# Tuning a nanobody against the protease inhibitor Inh

The target, protease inhibitor Inh from Burkholderiaceae: MKILKSIPLGCALIVFSHSVGAFSHSFNGEWDWRDAPISRTFSVDLKQHGRKLRGQYCAVAQNGNRVDCDDEENSNIEGDIDAAGQSATVSFSSFFGAKNGKAKIKMSDGRLIWHIIKNPTGGEFYAPSDAILDRH

The starting nanobody (VHH): EVQLVESGGGLVQPGGSLTLSCAASGFTVRGRLMAWYRQAPGKKRELVAFIRGRGRTQYMDSVKGRFTISRDNAKNSVYLQMNSLRAEDTAVYYCAAYNRETRDFSWGQGTLVTVSS

Predicted starting complex, target first:
């Protein structure tokens, strides 16, 4: 006589994890580096369309002697959100002529983590290497 | 030609309030990055606050929570509301309009704010 091996339970609990943190998975919006050094500011404005991510940053350095920002809302950030939906690899340029930068943008605990993977070249740039940004 | 004319500076006691105005001509402030800078005697000019084309504002830490920048497109003007003023806020305040193509500002003549008892 063979013993029945049906296991009923585990599927129900897994279903409930799909809705947790809906806001923490959205890249849309305006993001500010709250713990920036006194002489600096950094903000990132992002729009998400499907898996595409576009946006712009505004980076101020040297107490405002360098304003690496766009006043006409032209994008300087563009890339793709990964399949898991929690990070994106983006290309970026500066408003001071540096091009072909690469950064990782990651959602963690409702905050946006910015990390430069490859510095842009051919000009100056004032985006920080690392920042943790809060939704404005 | 771009022109920026500041007004509203003066003598005020510590803890007091003052509103600075900047009237622009030769361009529209709508959609433009507009800023207030200040320069205290013997110091380098420093950013105070700016407002970007969609109205998003940024403040340096020294004034955050005390100062408010705003834009009035109908009057082609920018304002700086200064509250809880301190002696350290004594400076000439300059309105500035950012030109992304030159990576530079057009500047007004400045208005003096003196915070003293």
């Amino acid at each position: 006589m063979k013993i029945l091996k049906s296991i009923p339970l585990g599927c129900a609990l897994i279903v409930f994890s799909h809705s947790v943190g809906a806001f923490s998975h959205s890249f849309n919006g305006e993001w500010d580096w709250r713990d920036a050094p006194i002489s600096r500011t950094f903000s990132v404005d992002l729009k998400q369309h499907g898996r595409k991510l576009r946006g712009q940053y505004c980076a101020v350095a040297q107490n405002g002697n360098r304003v690496d920002c766009d006043d006409e809302e032209n994008s300087n950030i563009e890339g793709d959100i990964d399949a898991a939906g929690q990070s994106a690899t983006v290309s970026f340029s500066s408003f001071f002529g540096a091009k072909n930068g690469k950064a990782k943008i990651k959602m963690s605990d409702g905050r946006l983590i910015w990390h430069i993977i490859k510095n842009p070249t051919g000009g100056e740039f004032y985006a920080p290497s690392d920042a943790i940004l809060d939704r404005h | 030609e771009v022109q920026l004319v500041e007004s509203g500076g003066g003598l005020v006691q510590p803890g007091g309030s003052l509103t600075l105005s900047c009237a622009a001509s030769g361009f529209t402030v709508r959609g433009r990055l507009m800023a207030w800078y200040r320069q205290a005697p013997g110091k380098k000019r420093e950013l105070v606050a700016f407002i970007r084309g969609r109205g998003r504002t940024q403040y340096m830490d020294s004034v955050k929570g005390r100062f408010t920048i705003s834009r009035d497109n109908a009057k082609n003007s920018v304002y700086l509301q200064m509250n809880s003023l301190r002696a350290e806020d004594t400076a000439v305040y300059y309105c500035a309009a950012y030109n992304r193509e030159t990576r530079d500002f057009s500047w007004g003549q400045g208005t003096l704010v003196t915070v003293s008892s």

The site combined a small nonpolar patch on the target's strands (Cys58, Val60, Val67) with two acidic regions: Glu30, Asp32 and Asp45 on the strands, and a loop running from Asp70 to Glu73. The nanobody covered the patch with Leu47, Phe50 and Phe105 and met the acids with arginines from CDR2 and CDR3.

Residues are numbered sequentially along each chain, not by an antibody scheme, and all mutations were in the nanobody. Every structure and every change in binding was computed, not measured.

## 1. Arg52→Trp

Arg52→Trp left predicted affinity about the same. In CDR2, Arg52 had formed a salt bridge with target Asp45 and rested against Cys58. Tryptophan kept only the Cys58 contact, while binder Arg32 gained a salt bridge to target Asp71 and binder Leu33 met target Cys69. Those gains may have offset the loss. The starting design remained the baseline.

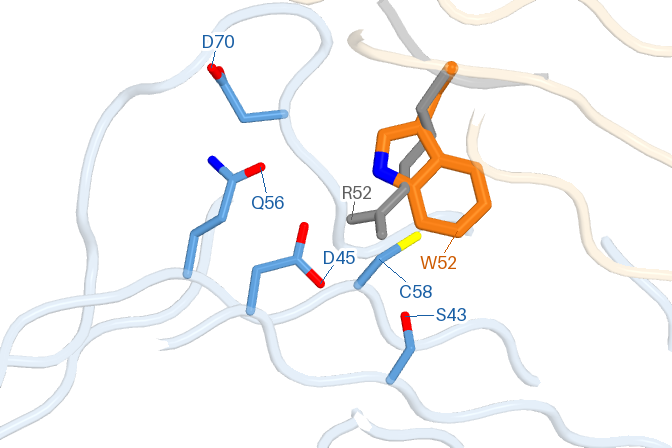
Arg52→Trp with target Ser43, Asp45, Gln56, Cys58 and Asp70, showing the old side chain in gray, the new one in orange and target residues in blue. Throughout, dashed lines are the polar contacts of just the one model drawn; a bond that most other predictions lack is treated as absent in the text.

## 2. Gly55→Arg

With Gly55→Arg, the nanobody was predicted to bind more tightly. Neither residue at this CDR2 position made a lasting contact with the target. Nearby, binder Arg52 gained a hydrogen bond to target Ser43, and binder Arg54 stopped packing against target Glu73. Extra positive charge near an acidic surface could have helped, but the contacts offered no clear explanation. This mutant became the baseline.

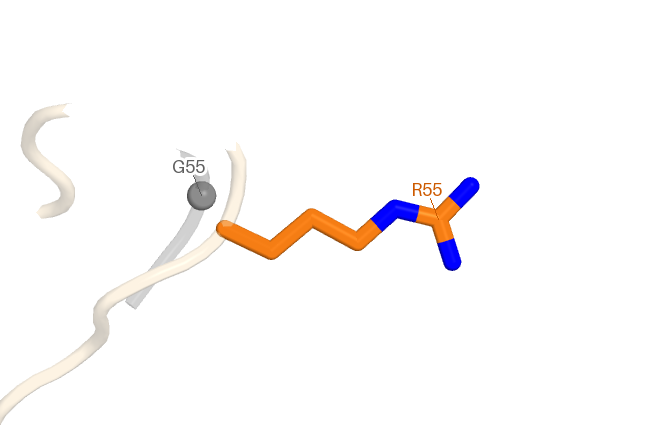
Gly55→Arg, with no target residue near enough to draw.

## 3. Leu33→Ile + Arg100→Tyr + Phe105→Tyr

Leu33→Ile + Arg100→Tyr + Phe105→Tyr sent computed binding sharply down. In CDR3, Arg100 had formed salt bridges with target Asp70, Asp71 and Glu72; tyrosine lay against the same loop but had no charge to offer. Binder Tyr105 only grazed target Val67, where phenylalanine had sat snugly, and binder Tyr98 lost its hydrogen bond to that valine's backbone. In CDR1, Ile33 made closer contact with target Cys69.

Lost charge pairing and looser nonpolar packing were both plausible causes, and this mutant could not separate them. None of its mutations was kept.

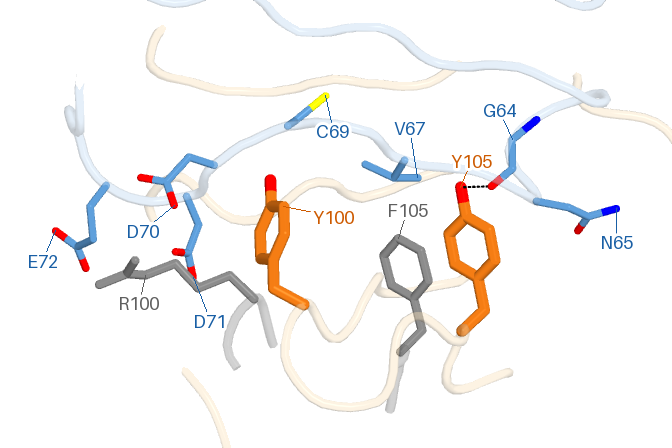
Arg100→Tyr and Phe105→Tyr beside target Gly64, Val67 and Cys69 through Glu72.

## 4. Glu101→Ser

The Glu101→Ser mutant ranked about level with the baseline. This CDR3 position had no persistent target contact before or after, although binder Arg54 picked up a salt bridge to target Glu73. Removing a negative charge was apparently not enough in itself, even against an acidic site, and the baseline stood.

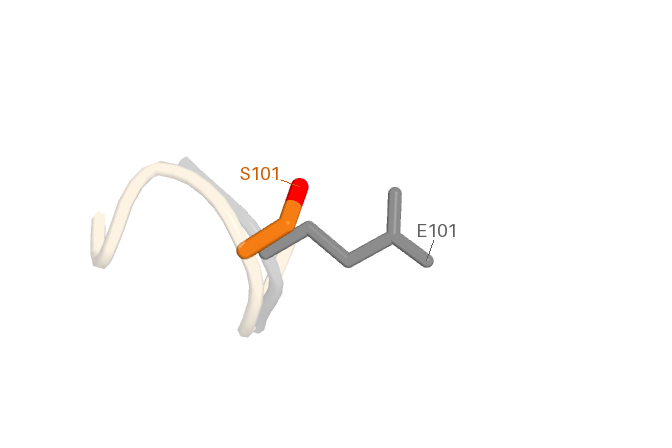
Glu101→Ser, with no target residue within drawing range.

## 5. Arg32→Met + Phe50→Asp + Phe105→His

For Arg32→Met + Phe50→Asp + Phe105→His, predicted binding was far weaker. Methionine in CDR1 gave up the salt bridge to target Asp71. Phe50 in CDR2 had covered target Cys58 and Val60, whereas aspartate hardly reached Val60, and binder His105 only skimmed target Val67.

A carboxylate is a poor partner for nonpolar surface, especially with other acids nearby, so Phe50→Asp was a reasonable suspect. Each mutation gave up a contact, however, and the set was dropped.

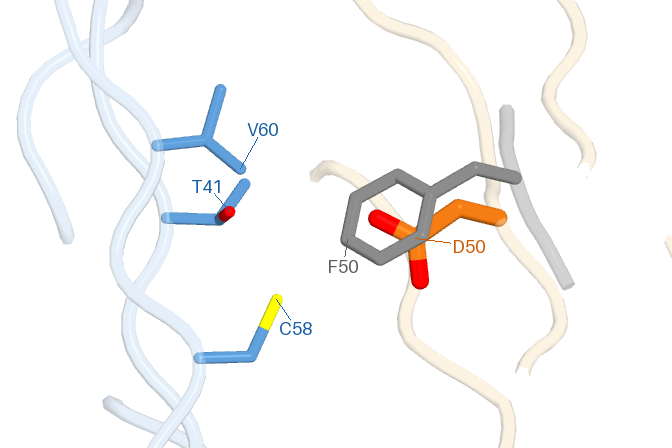
Phe50→Asp facing target Thr41, Cys58 and Val60.

## 6. Arg52→His + Tyr98→Leu + Arg100→Lys

Arg52→His + Tyr98→Leu + Arg100→Lys lowered predicted affinity. Histidine stayed against target Cys58 and bonded to the Asp70 backbone, but lacked arginine's polar links to Ser43, Gln56 and Asp45. Leucine in CDR3 lost tyrosine's packing and hydrogen bond with target Val67. Lysine still touched target Asp71, yet kept a salt bridge only to Glu72.

Some contacts formed elsewhere, while binder Arg56 let go of target Trp31 and Asp32. The thinner polar network may explain the result, though no single mutation could be blamed. The baseline was unchanged.

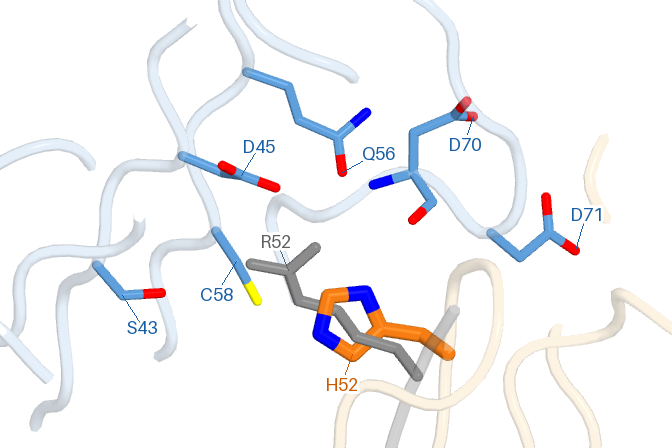
Arg52→His among target Ser43, Asp45, Gln56, Cys58, Asp70 and Asp71.

## 7. Phe50→Val + Gln58→Asn + Tyr98→Trp

The Phe50→Val + Gln58→Asn + Tyr98→Trp mutant ranked far worse. Valine, though nonpolar, did not reach target Cys58 and Val60. Asn58 in CDR2 gained a hydrogen bond to target Asp32, and binder Trp98 leaned on target Val67 without bonding to its backbone. Binder Arg52 also lost its salt bridge to target Asp45.

Together with the aspartate mutant, this suggested that position 50 needed a large nonpolar side chain, although neither replacement was tested alone. Nothing was carried forward.

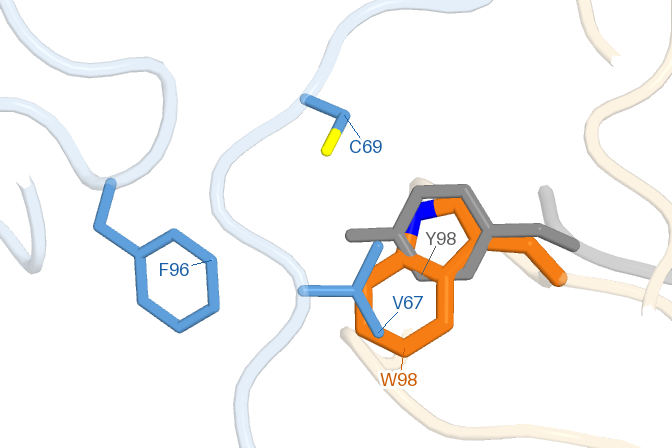
Tyr98→Trp near target Val67, Cys69 and Phe96.

## 8. Tyr98→Phe

With Tyr98→Phe, computed binding went up. Removing the hydroxyl ended the hydrogen bond to the backbone of target Val67, leaving the ring in light contact with Val67, Cys69 and Asp71. Meanwhile, binder Leu33 gained a backbone hydrogen bond to target Asp71, and binder Arg100 settled against target Glu72.

An interface hydroxyl must shed water to make its bond, so its net value can be small. Here, deleting it may have let neighboring residues fit the acidic loop better. Phe98 joined Arg55 in the baseline.

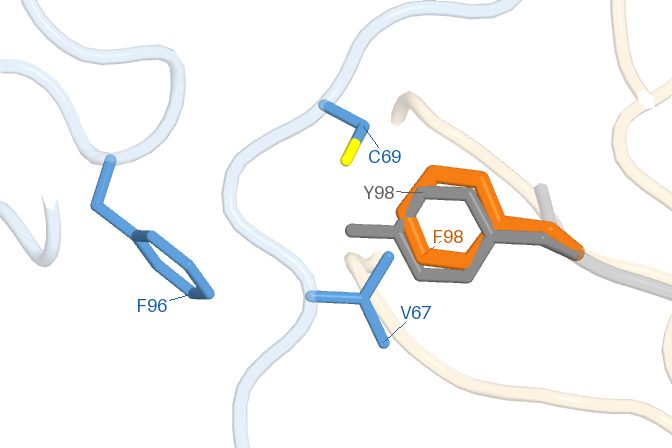
Tyr98→Phe near target Val67, Cys69 and Phe96.

## 9. Arg56→Leu

The Arg56→Leu mutant was predicted to bind much more weakly. This CDR2 arginine had formed salt bridges with target Glu30, Asp32 and Asp45 and a hydrogen bond to the Trp31 backbone. Leucine merely rested on Glu30. Binder Arg52 also lost its bridge to target Asp45, while binder Gln58 gained a hydrogen bond to target Asp32.

As a lone mutation, this was direct evidence that Arg56 mattered, probably because its broad, charged guanidinium group could serve a whole cluster of carboxylates. The arginine stayed.

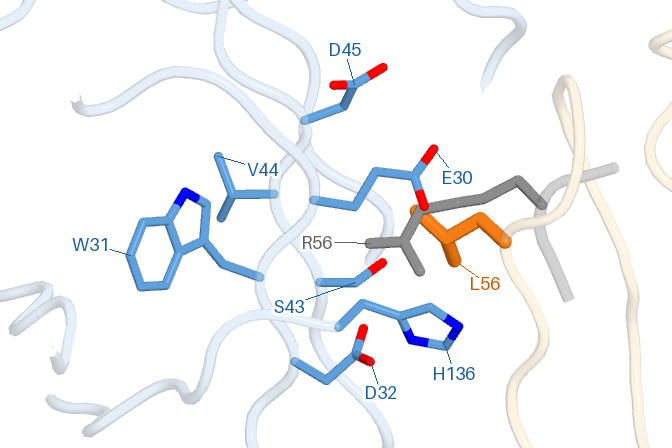
Arg56→Leu with target Glu30, Trp31, Asp32, Asp45 and His136.

## 10. Gly31→Asn + Leu33→Ile + Gln58→Asn

After Gly31→Asn + Leu33→Ile + Gln58→Asn, predicted affinity was far lower. Binder positions 31 and 58 made only glancing contacts before and after. Binder Ile33 lay along target Cys69, Asp70 and Asp71, but without leucine's backbone hydrogen bond to Asp71.

Replacing a flexible glycine or adding a β-branched residue might have strained CDR1, but the modest contact changes did not account for so large a drop. The mutant was discarded.

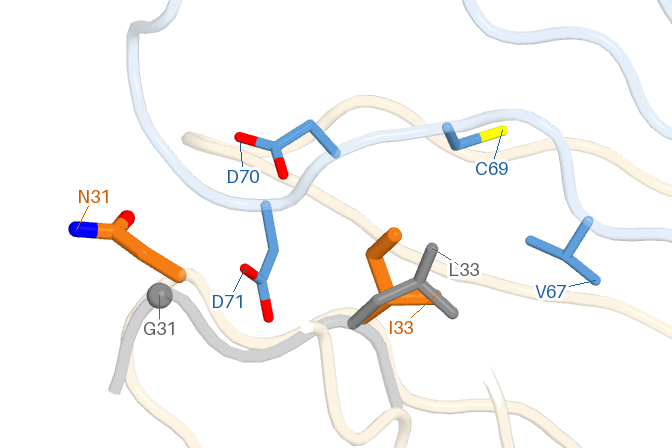
Leu33→Ile and Gly31→Asn alongside target Val67, Cys69, Asp70 and Asp71.

## 11. Arg103→Ile

Arg103→Ile made predicted binding much weaker. In CDR3, Arg103 had stretched across target Phe95 and Phe96 and donated a hydrogen bond to the Cys69 backbone. Isoleucine kept only the Phe96 contact. Binder Leu33 also lost its bond to target Asp71, and binder Arg100 its packing against target Glu72. A short, branched side chain seemingly could not span both the aromatic pair and the backbone, and the baseline kept Arg103.

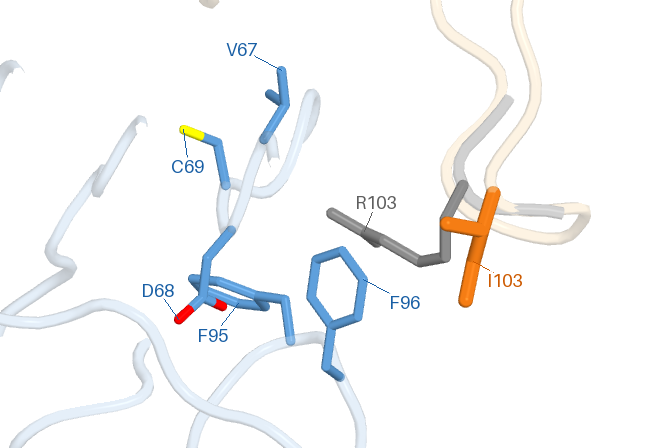
Arg103→Ile next to target Val67, Asp68, Cys69, Phe95 and Phe96.

## 12. Arg103→Tyr

Arg103→Tyr ranked worse than the baseline, though less severely than isoleucine. The ring preserved contact with target Phe95 and Phe96, but the hydrogen bond to Cys69 disappeared. The comparison suggested that covering the phenylalanines supplied part of arginine's value, with its charged, hydrogen-bonding tip adding more. Arg103 was again retained.

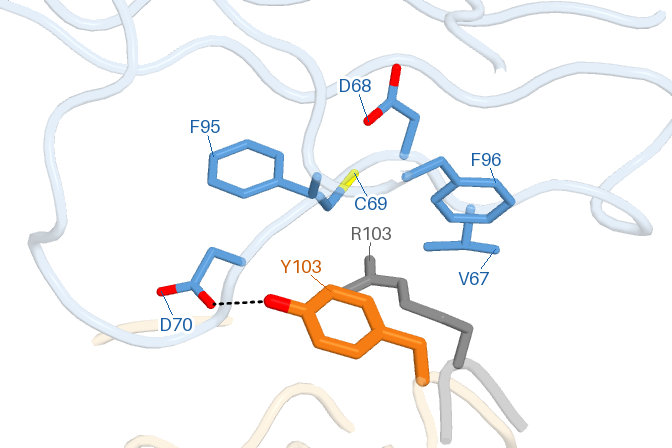
Arg103→Tyr with target Cys69, Asp70, Phe95 and Phe96.

## 13. Gln58→Lys + Arg100→Asn + Arg103→Tyr

With Gln58→Lys + Arg100→Asn + Arg103→Tyr, computed binding fell steeply. Lysine gained a salt bridge to target Asp32, but asparagine replaced the bridges to target Asp71 and Glu72 with a neutral side chain's hydrogen bond to Asp71. Tyrosine bonded to the backbone of target Phe95 instead of Cys69, and binder framework residue Leu47 came away from target Val60 and Gly64.

The drop exceeded that of Arg103→Tyr alone, so the other mutations probably added to the cost, perhaps through the lost charge at position 100. The baseline held.

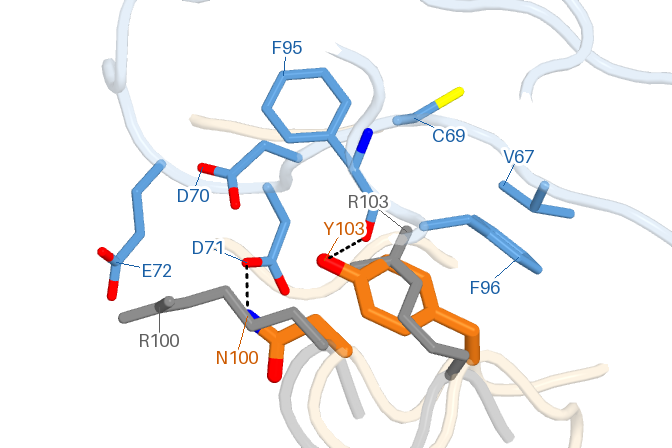
Arg103→Tyr and Arg100→Asn with target Cys69 through Glu72, Phe95 and Phe96.

## 14. Thr57→Ala + Asn99→Arg + Glu101→Ser

Thr57→Ala + Asn99→Arg + Glu101→Ser raised predicted affinity. Thr57 in CDR2 had only brushed target His136, and none of the new residues held a steady contact. Elsewhere, binder Arg55 now formed salt bridges with target Asp45 and Glu73 and a hydrogen bond to Gln56. Binder Arg52 released target Ser43 and Asp45, and binder Arg32 lost its bridge to target Asp71.

A rearranged CDR2 or a more positive net charge could have been responsible. Glu101→Ser had done little on an earlier baseline, but the credit here could not be divided. All three mutations entered the baseline.

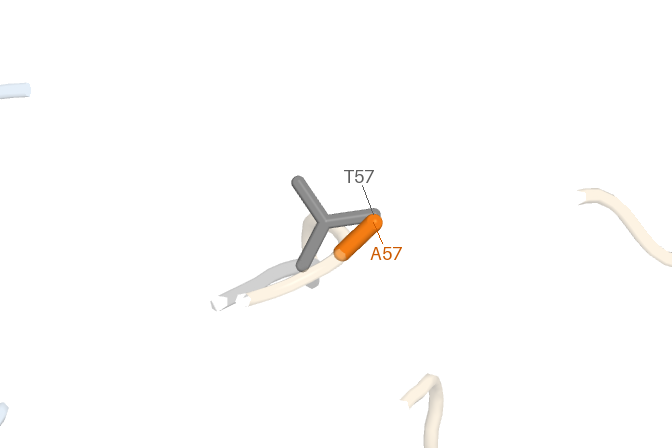
Thr57→Ala, with no target residue close enough to appear.

## 15. Leu33→Pro

The Leu33→Pro mutant ranked far worse. Proline still touched target Asp71 but lost the backbone hydrogen bond to it, as expected of a residue with no amide hydrogen. Binder Arg55 also parted from target Gln56 and Glu73, although binder Arg100 gained a bridge to target Asp70. The missing bond, also absent with isoleucine, was a likely contributor, and proline's rigid ring may have distorted CDR1. Leu33 was kept.

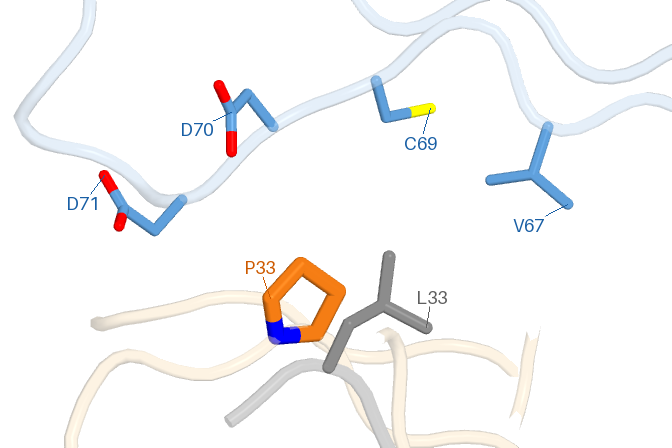
Leu33→Pro beside target Val67, Cys69, Asp70 and Asp71.

## 16. Arg55→Tyr

Arg55→Tyr left computed binding essentially unchanged. Tyrosine exchanged arginine's polar contacts, including salt bridges to target Asp45 and Glu73, for packing against Glu30, Asp45 and Gln56. Binder Arg56 lost its bridge to target Asp45 but gained a backbone hydrogen bond to Glu30. Packing could apparently stand in for charge at position 55. The baseline kept its arginine.

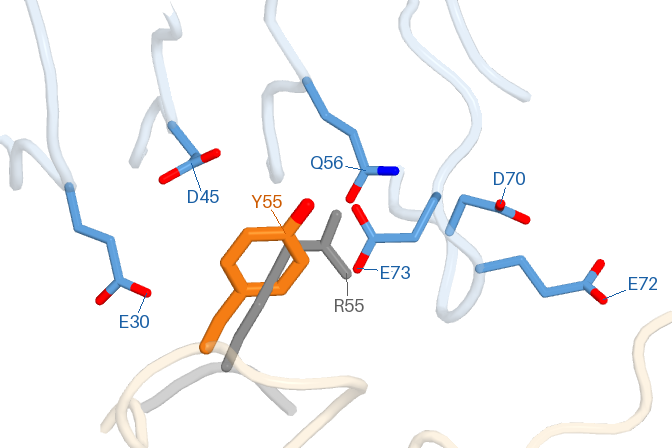
Arg55→Tyr among target Glu30, Asp45, Gln56, Asp70, Glu72 and Glu73.

## The final design and what the target wants

The best design was mutant 14: EVQLVESGGGLVQPGGSLTLSCAASGFTVRGRLMAWYRQAPGKKRELVAFIRGRRRAQYMDSVKGRFTISRDNAKNSVYLQMNSLRAEDTAVYYCAAFRRSTRDFSWGQGTLVTVSS

It carried Gly55→Arg + Thr57→Ala + Tyr98→Phe + Asn99→Arg + Glu101→Ser, ranked far better than the start, and had a confidently predicted interface.

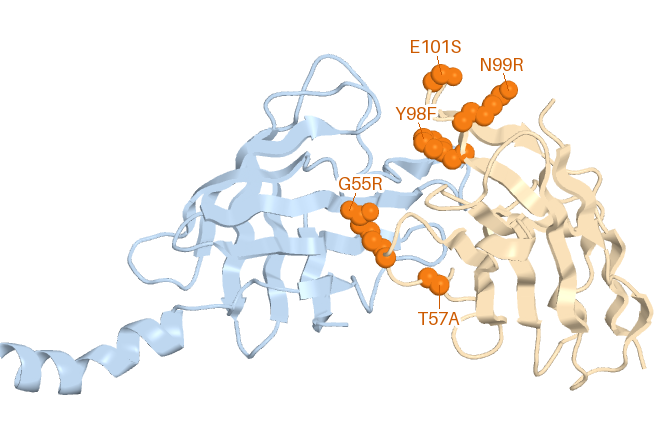
The final complex, with the target in pale blue, the nanobody in pale orange and side chains that differ from the start as orange spheres.

The predictions favored a binder with nonpolar cover for the target's hydrophobic patch and long, positive side chains for its acids. Single mutations gave the firmest support to binder Arg56 against target Glu30, Asp32 and Asp45, to binder Arg103 between target Phe95 and the Cys69 backbone, and to binder Leu33, whose backbone bonded to target Asp71. They also favored phenylalanine over tyrosine at position 98.

Combined mutations pointed, less certainly, to binder Phe50 over target Cys58 and Val60, binder Phe105 on target Val67, and binder Arg100 at the acidic loop. The binder's framework residues Tyr37, Leu47 and Met60 also made contact but were never varied.

Not every salt bridge was needed, since binder positions 52 and 55 each accepted a large aromatic residue. The changes to avoid, according to the predictions, were leucine at 56, isoleucine or tyrosine at 103 and proline at 33, and probably also a small side chain at 50 or a neutral one at 100.